Substitutions at the interface between a nanobody and an arginine transporter

A helix-borne tyrosine, with an aromatic ring and a hydrogen-bonding hydroxyl, marked the site studied on the arginine transporter from Rhodobacterales. All structures were computed rather than measured, so every effect on binding is a prediction.

Target sequence: MRFPLIAATAALILTTAVAAEAGPVSRACLASDSKARSYALCRCLQQVANQTLDRSDQRLAAKIFRKPQMAQDIKMSDSRSHEVFWTKYKSFGATASRSCS

Starting nanobody (VHH): EVQLVESGGGVVQPGRSLRLSCAASGFTFSDSNMHWVRQAPGKGLEWIGNIDPGGITYYNPSLKSLVTISRDDSTNTLYLQMNSLRAEDTAIYYCARSDVTPIGGIFLFFLDSWGKGTLVTVSS

Folding the sequences together gives this model.
Amino acid sequence: MRFPLIAATAALILTTAVAAEAGPVSRACLASDSKARSYALCRCLQQVANQTLDRSDQRLAAKIFRKPQMAQDIKMSDSRSHEVFWTKYKSFGATASRSCS
Amino acid sequence: EVQLVESGGGVVQPGRSLRLSCAASGFTFSDSNMHWVRQAPGKGLEWIGNIDPGGITYYNPSLKSLVTISRDDSTNTLYLQMNSLRAEDTAIYYCARSDVTPIGGIFLFFLDSWGKGTLVTVSS
């Protein structure tokens, strides 16, 4: 349960945009080279990432967000972990495209 | 292996038009979402727009009046027509591909194949 562990939630009336939603994808999105980045977009991407990617996947996704051209390197990798990741990343992207418009 | 090769860049005077090409190979071009992206010196990547397999185009709203994207599936070639070029249009222009339909500002994070880019310099 997200906010019981955040005992300070009782003081926040509507806390939906708080630190509990900060994560590696949103931070990398905000730090990215993208001119289109925004708090709303980056928050939405983190929310989708929480539903579709585990923590290690999110760290790798964050690398792509910081350097979008790196996606090609990961897609072309012979690493089995990158192959498994790529399948999940595409699902993340499809969900994000529908959810974060 | 997927290859995307841009061409048509160079030095051009302000106010002129320029057409960039991207030759594609190693995949079924007619089934792919194709994109143009640019990066001005010292700036972040800026998505220009895309064209889907049905020929429907989507553009960055800030660039929509300045650019036209087209494709020729018979020659596996993507085009970017740019009009009324200004100094701020100086950038490296990249051709890219995606499997997902891009929406808003997230396109850049899901482009899975990239060309090496072609430099356009708009200068007197």

Residues were numbered sequentially along each chain, without an antibody scheme. The starting nanobody laid its third complementarity-determining loop, CDR3, against that tyrosine, target Y89, and the surrounding helices. Its framework added contacts around target D33 and P68.

The first design, D52W/I56S, replaced two CDR2 residues that had no steady contact with the target. Predicted affinity improved, and this became the current lead. Neither new residue held a contact either, but binder V100 now rested against target K90, and binder S113 hydrogen-bonded to target K75. The benefit was presumably indirect and could not be assigned to either substitution.

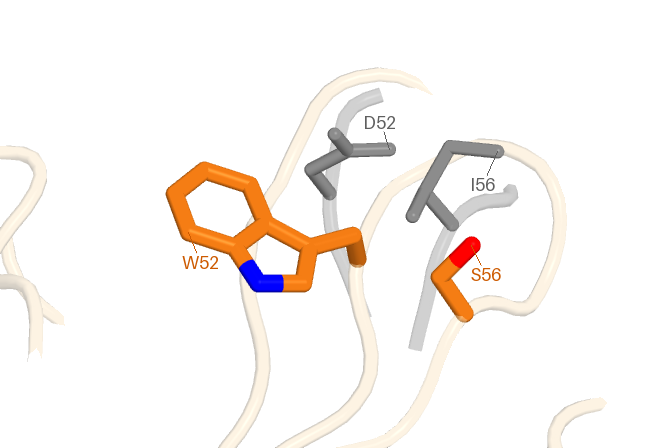
D52W/I56S is shown with old side chains in gray and new ones in orange; target residues, blue in the close-ups, are too distant to appear. Here and below, any dashes link polar atoms that lie close in one sampled model; the text follows the consensus of the predictions, so the two can differ.

F110M/D112M altered CDR3, where F110 lay against target F65, Y89, F92 and G93, while D112 touched target W86 and formed a salt bridge with K75. The pair appeared to impair predicted binding severely and was dropped. No reliable pose emerged. Flexible, neutral methionines removed both a ring and a charge, and either loss could have been responsible.

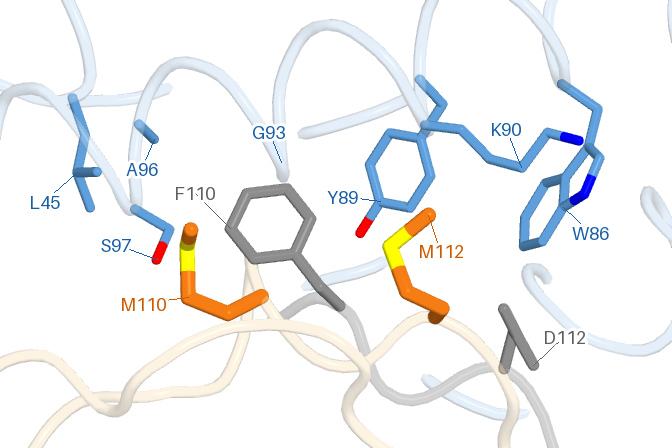
F110M/D112M is shown with target residues including W86, Y89 and G93.

L111F/S113D replaced a leucine that grazed target P68 and A71 and the serine bonded to target K75. In predicted binding, this design was far inferior to the current lead, and it could not be placed with confidence. The ring may have lacked room, or another acid beside binder D112 may have disturbed the loop despite the nearby lysine.

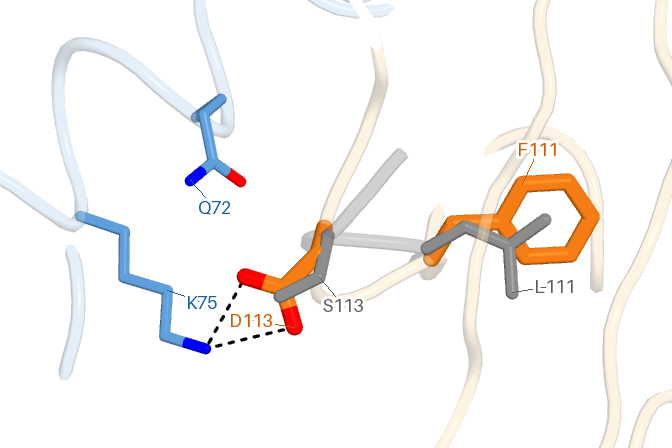
L111F/S113D is shown with target Q72 and K75.

F109Y added a hydroxyl to a ring that contacted target C29, S32, L45 and F65. The modeled complex suggested essentially unchanged binding, and F109 was retained. The tyrosine kept the F65 contact and a hydrogen bond from its backbone to target Y89. It also hydrogen-bonded to target S32, which perhaps offset lost packing against C29 and L45.

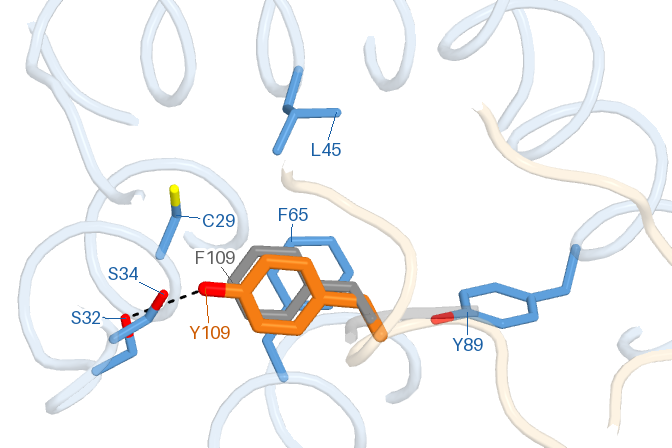
F109Y is shown with target C29, S32, S34, L45, F65 and Y89.

F109M/L111W removed that same ring and enlarged the leucine near target P68 and A71. The main finding was a much weaker predicted interaction than the current lead's, with no dependable pose. Lost aromatic packing or crowding by tryptophan were both plausible causes. Crowding would also fit the earlier design containing L111F, although neither tested that position alone.

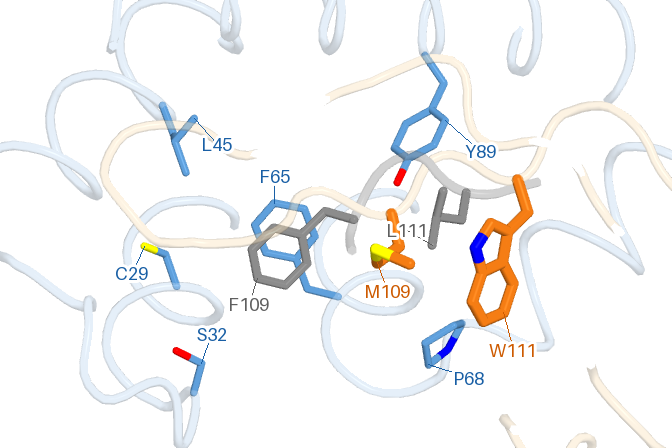
F109M/L111W is shown with target residues including L45, F65, P68 and Y89.

P102L/G105W changed a proline that brushed target S97 and a glycine that brushed target L41. Predicted affinity rose, and both substitutions were carried forward. Binder L102 only skimmed target G93 and S97, and W105 only skimmed L41, so the contacts did not explain the gain. Replacing proline and glycine alters backbone freedom, which may have favored a more suitable loop shape.

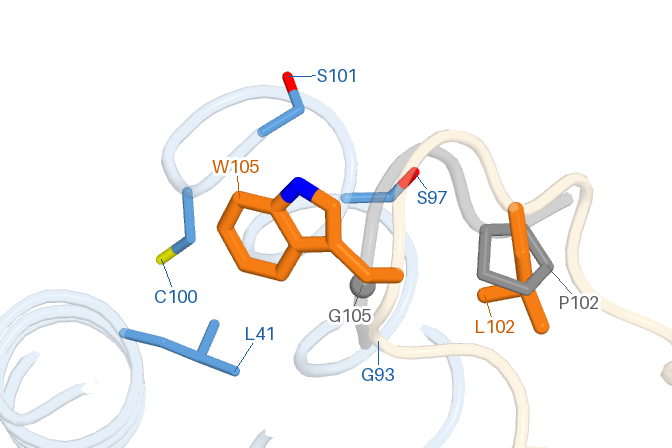
P102L/G105W is shown with target residues including L41, G93 and S97.

D99E lengthened an acidic CDR3 side chain that formed a salt bridge with target K75. It appeared to have little effect on predicted binding, and D99 stayed. The glutamate paired with target K90 instead and hydrogen-bonded to W86, suggesting a roughly even trade of one lysine for another.

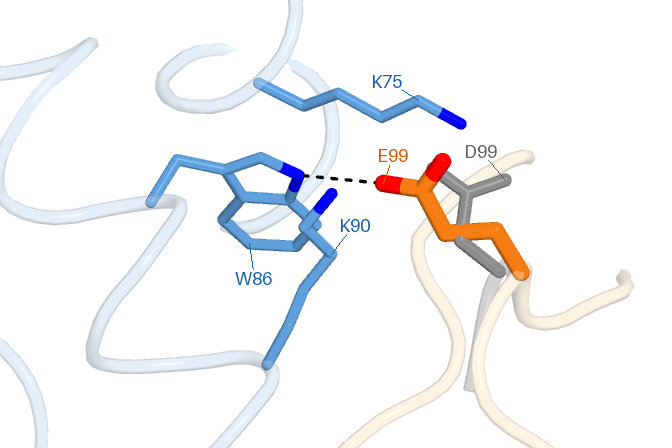
D99E is shown with target K75, W86 and K90.

F107S replaced a CDR3 phenylalanine that made no lasting target contact. The design was predicted to bind better than the current lead and took its place. The serine made no lasting contact either, but its neighbors rearranged. Binder V100 gained target G93, W105 gained target S34, and T101 took over from I103 in making a backbone hydrogen bond to target S97. Binder I106 lost target A96 and S97. Removing the bulky ring probably let the loop settle differently.

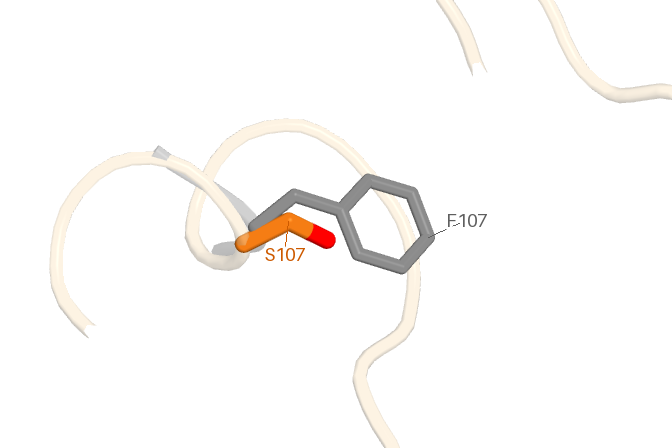
F107S is shown, with no target residue near enough to draw.

I106R/F110Y changed the isoleucine resting on target L41 and the phenylalanine set among target F65, Y89, F92 and G93. Modeling suggested far looser binding than for the current lead and yielded no trustworthy pose. Both substitutions brought polar groups to largely nonpolar contacts, where shedding water may have been costly, but their effects were not separated.

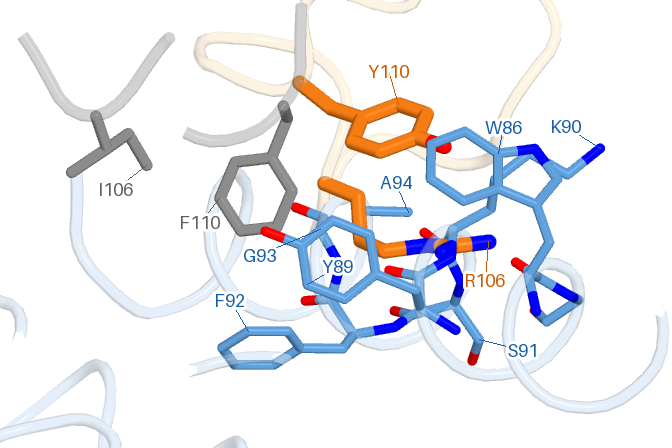
I106R/F110Y is overlaid on the earlier pose, with target residues including Y89, F92 and G93.

F110V changed only the phenylalanine in that aromatic cluster. This alone greatly weakened the predicted interaction, and the design was discarded without a credible pose. Valine is hydrophobic but short and branched, so the cluster probably required the reach and flat face of a ring.

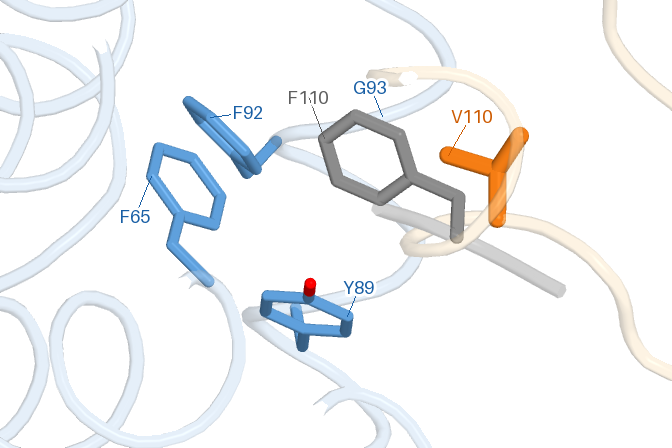
F110V is shown with target F65, Y89, F92 and G93.

L108G/L111G removed two leucine side chains, the first packed against target P68 and the second lightly touching P68 and A71. Predicted affinity fell far below that of the current lead, and the binding geometry was uncertain. Besides giving up nonpolar contact, the glycines may have left the loop too flexible to position binder F109 and F110 between them.

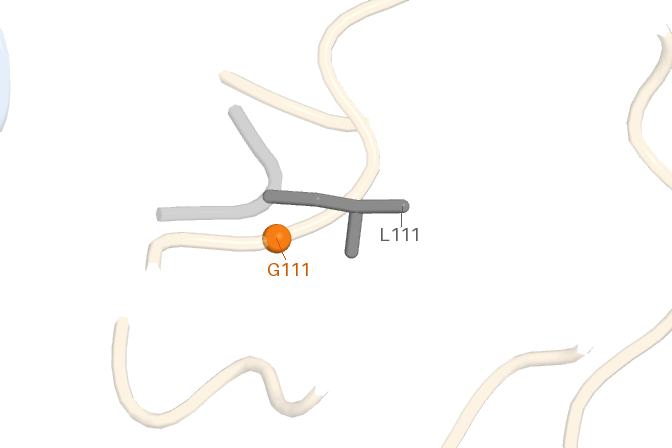
L111G is overlaid on the earlier pose, with no target residue near enough to draw.

V100P/W105G replaced a valine lying on target K90, G93 and A94 and a tryptophan that by now covered target C29, S34, A36, R37 and L41. The pair appeared to impair predicted binding and was not kept. Neither new residue held a target contact, and the pose shifted. Binder D99 lost its salt bridge and T101 its hydrogen bond, while L102, I103 and I106 gained contacts. Those gains presumably could not repay the packing lost at the two substituted positions.

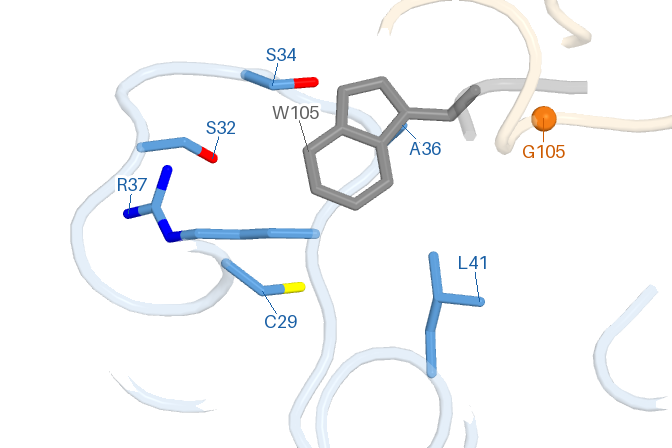
W105G is shown with target C29, S32, S34, A36, R37 and L41.

W105S/F110S put serines in place of that tryptophan and the phenylalanine beside target Y89 and F92. As a binder, the design was predicted to be far inferior to the current lead, and no pose was convincing. Small polar side chains probably covered neither patch. Given the F110V result, losing F110 may have been enough.

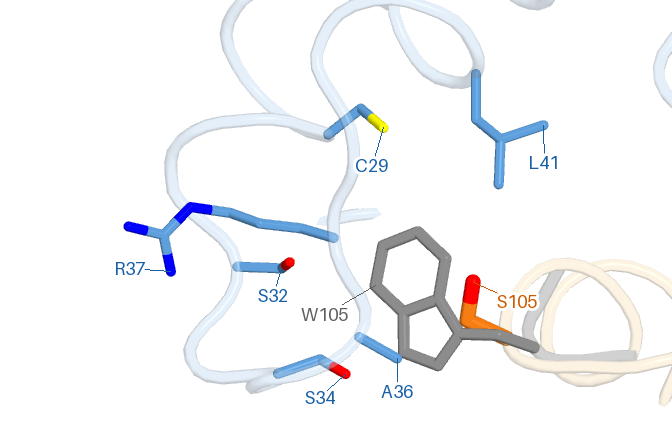
W105S is overlaid on the earlier pose, with target residues including C29, R37 and L41.

L108P/F110W replaced the leucine on target P68 and enlarged the ring facing the target's aromatic cluster. The model indicated much looser binding than for the current lead, with no well-defined placement. Tryptophan may have been too large, or proline may have distorted the backbone, and this design could not distinguish the two.

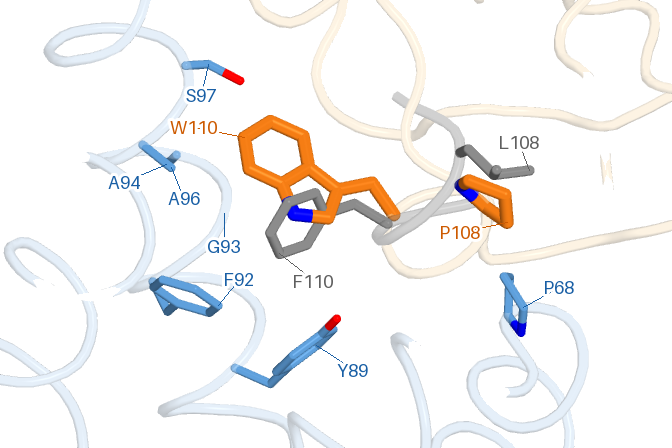
L108P/F110W is overlaid on the earlier pose, with target residues including P68, Y89 and F92.

I106V/D112E shortened the side chain on target L41 and lengthened the acid against target K75 and W86. Although conservative, the pair weakened the predicted interaction and was set aside. Binder V106 touched target L41 and L45, and E112 kept its salt bridge and the W86 contact. Despite some new packing elsewhere, binder D99 lost its bridge to target K75, and V100 lost target K90 and A94. The cost therefore seemed to arise at neighboring positions.

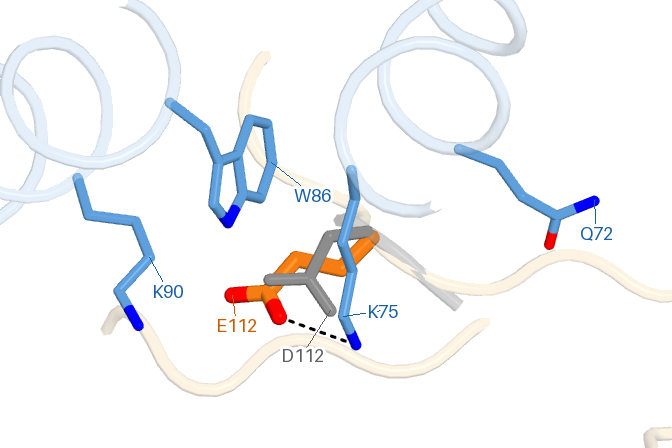
D112E is shown with target Q72, K75, W86 and K90.

S113Y enlarged a serine that now only grazed target Q72 and K75. Predicted affinity declined, and S113 was retained. The tyrosine packed against target Q72, K75 and M76, and binder D99 gained a salt bridge with target K90. However, binder V100 lost target G93 and A94, and W114 lost target Q72. The ring may have won its contacts by displacing more useful ones.

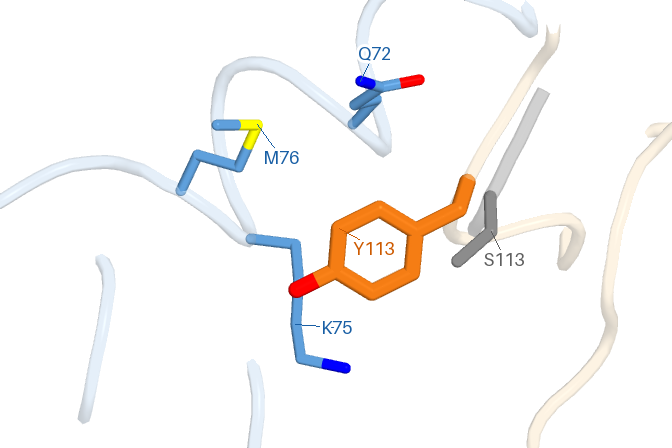
S113Y is shown with target Q72, K75 and M76.

The best design overall carried D52W/I56S/P102L/G105W/F107S. It was predicted to bind far better than the starting nanobody, with a confidently modeled interface.

Final sequence: EVQLVESGGGVVQPGRSLRLSCAASGFTFSDSNMHWVRQAPGKGLEWIGNIWPGGSTYYNPSLKSLVTISRDDSTNTLYLQMNSLRAEDTAIYYCARSDVTLIGWISLFFLDSWGKGTLVTVSS

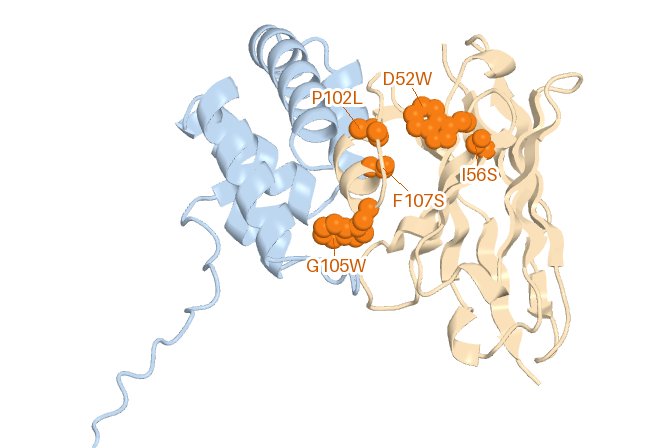
The final complex is shown with the target in pale blue, the binder in pale orange and side chains that differ from the start as orange spheres.

The predictions favored a binder with a hydrophobic CDR3 core: F110 against target F65, Y89, F92 and G93, phenylalanine or tyrosine at 109, and flanking leucines at 108 and 111. Around it, they favored nonpolar V100 on the target helix at K90 to A94, W105 and I106 near target L41, and acids at 99 and 112 within reach of the target's lysines, with either acid serving at 99. Framework W114 covered target P68, Q69 and Q72, and serine was preferred to the aromatic alternatives at binder 107 and 113. The clearest changes to avoid were shrinking F110 and adding bulk at 113. On the less direct evidence of paired substitutions, the predictions also disfavored charge at 106, glycine or proline at 108, and glycine or large rings at 111.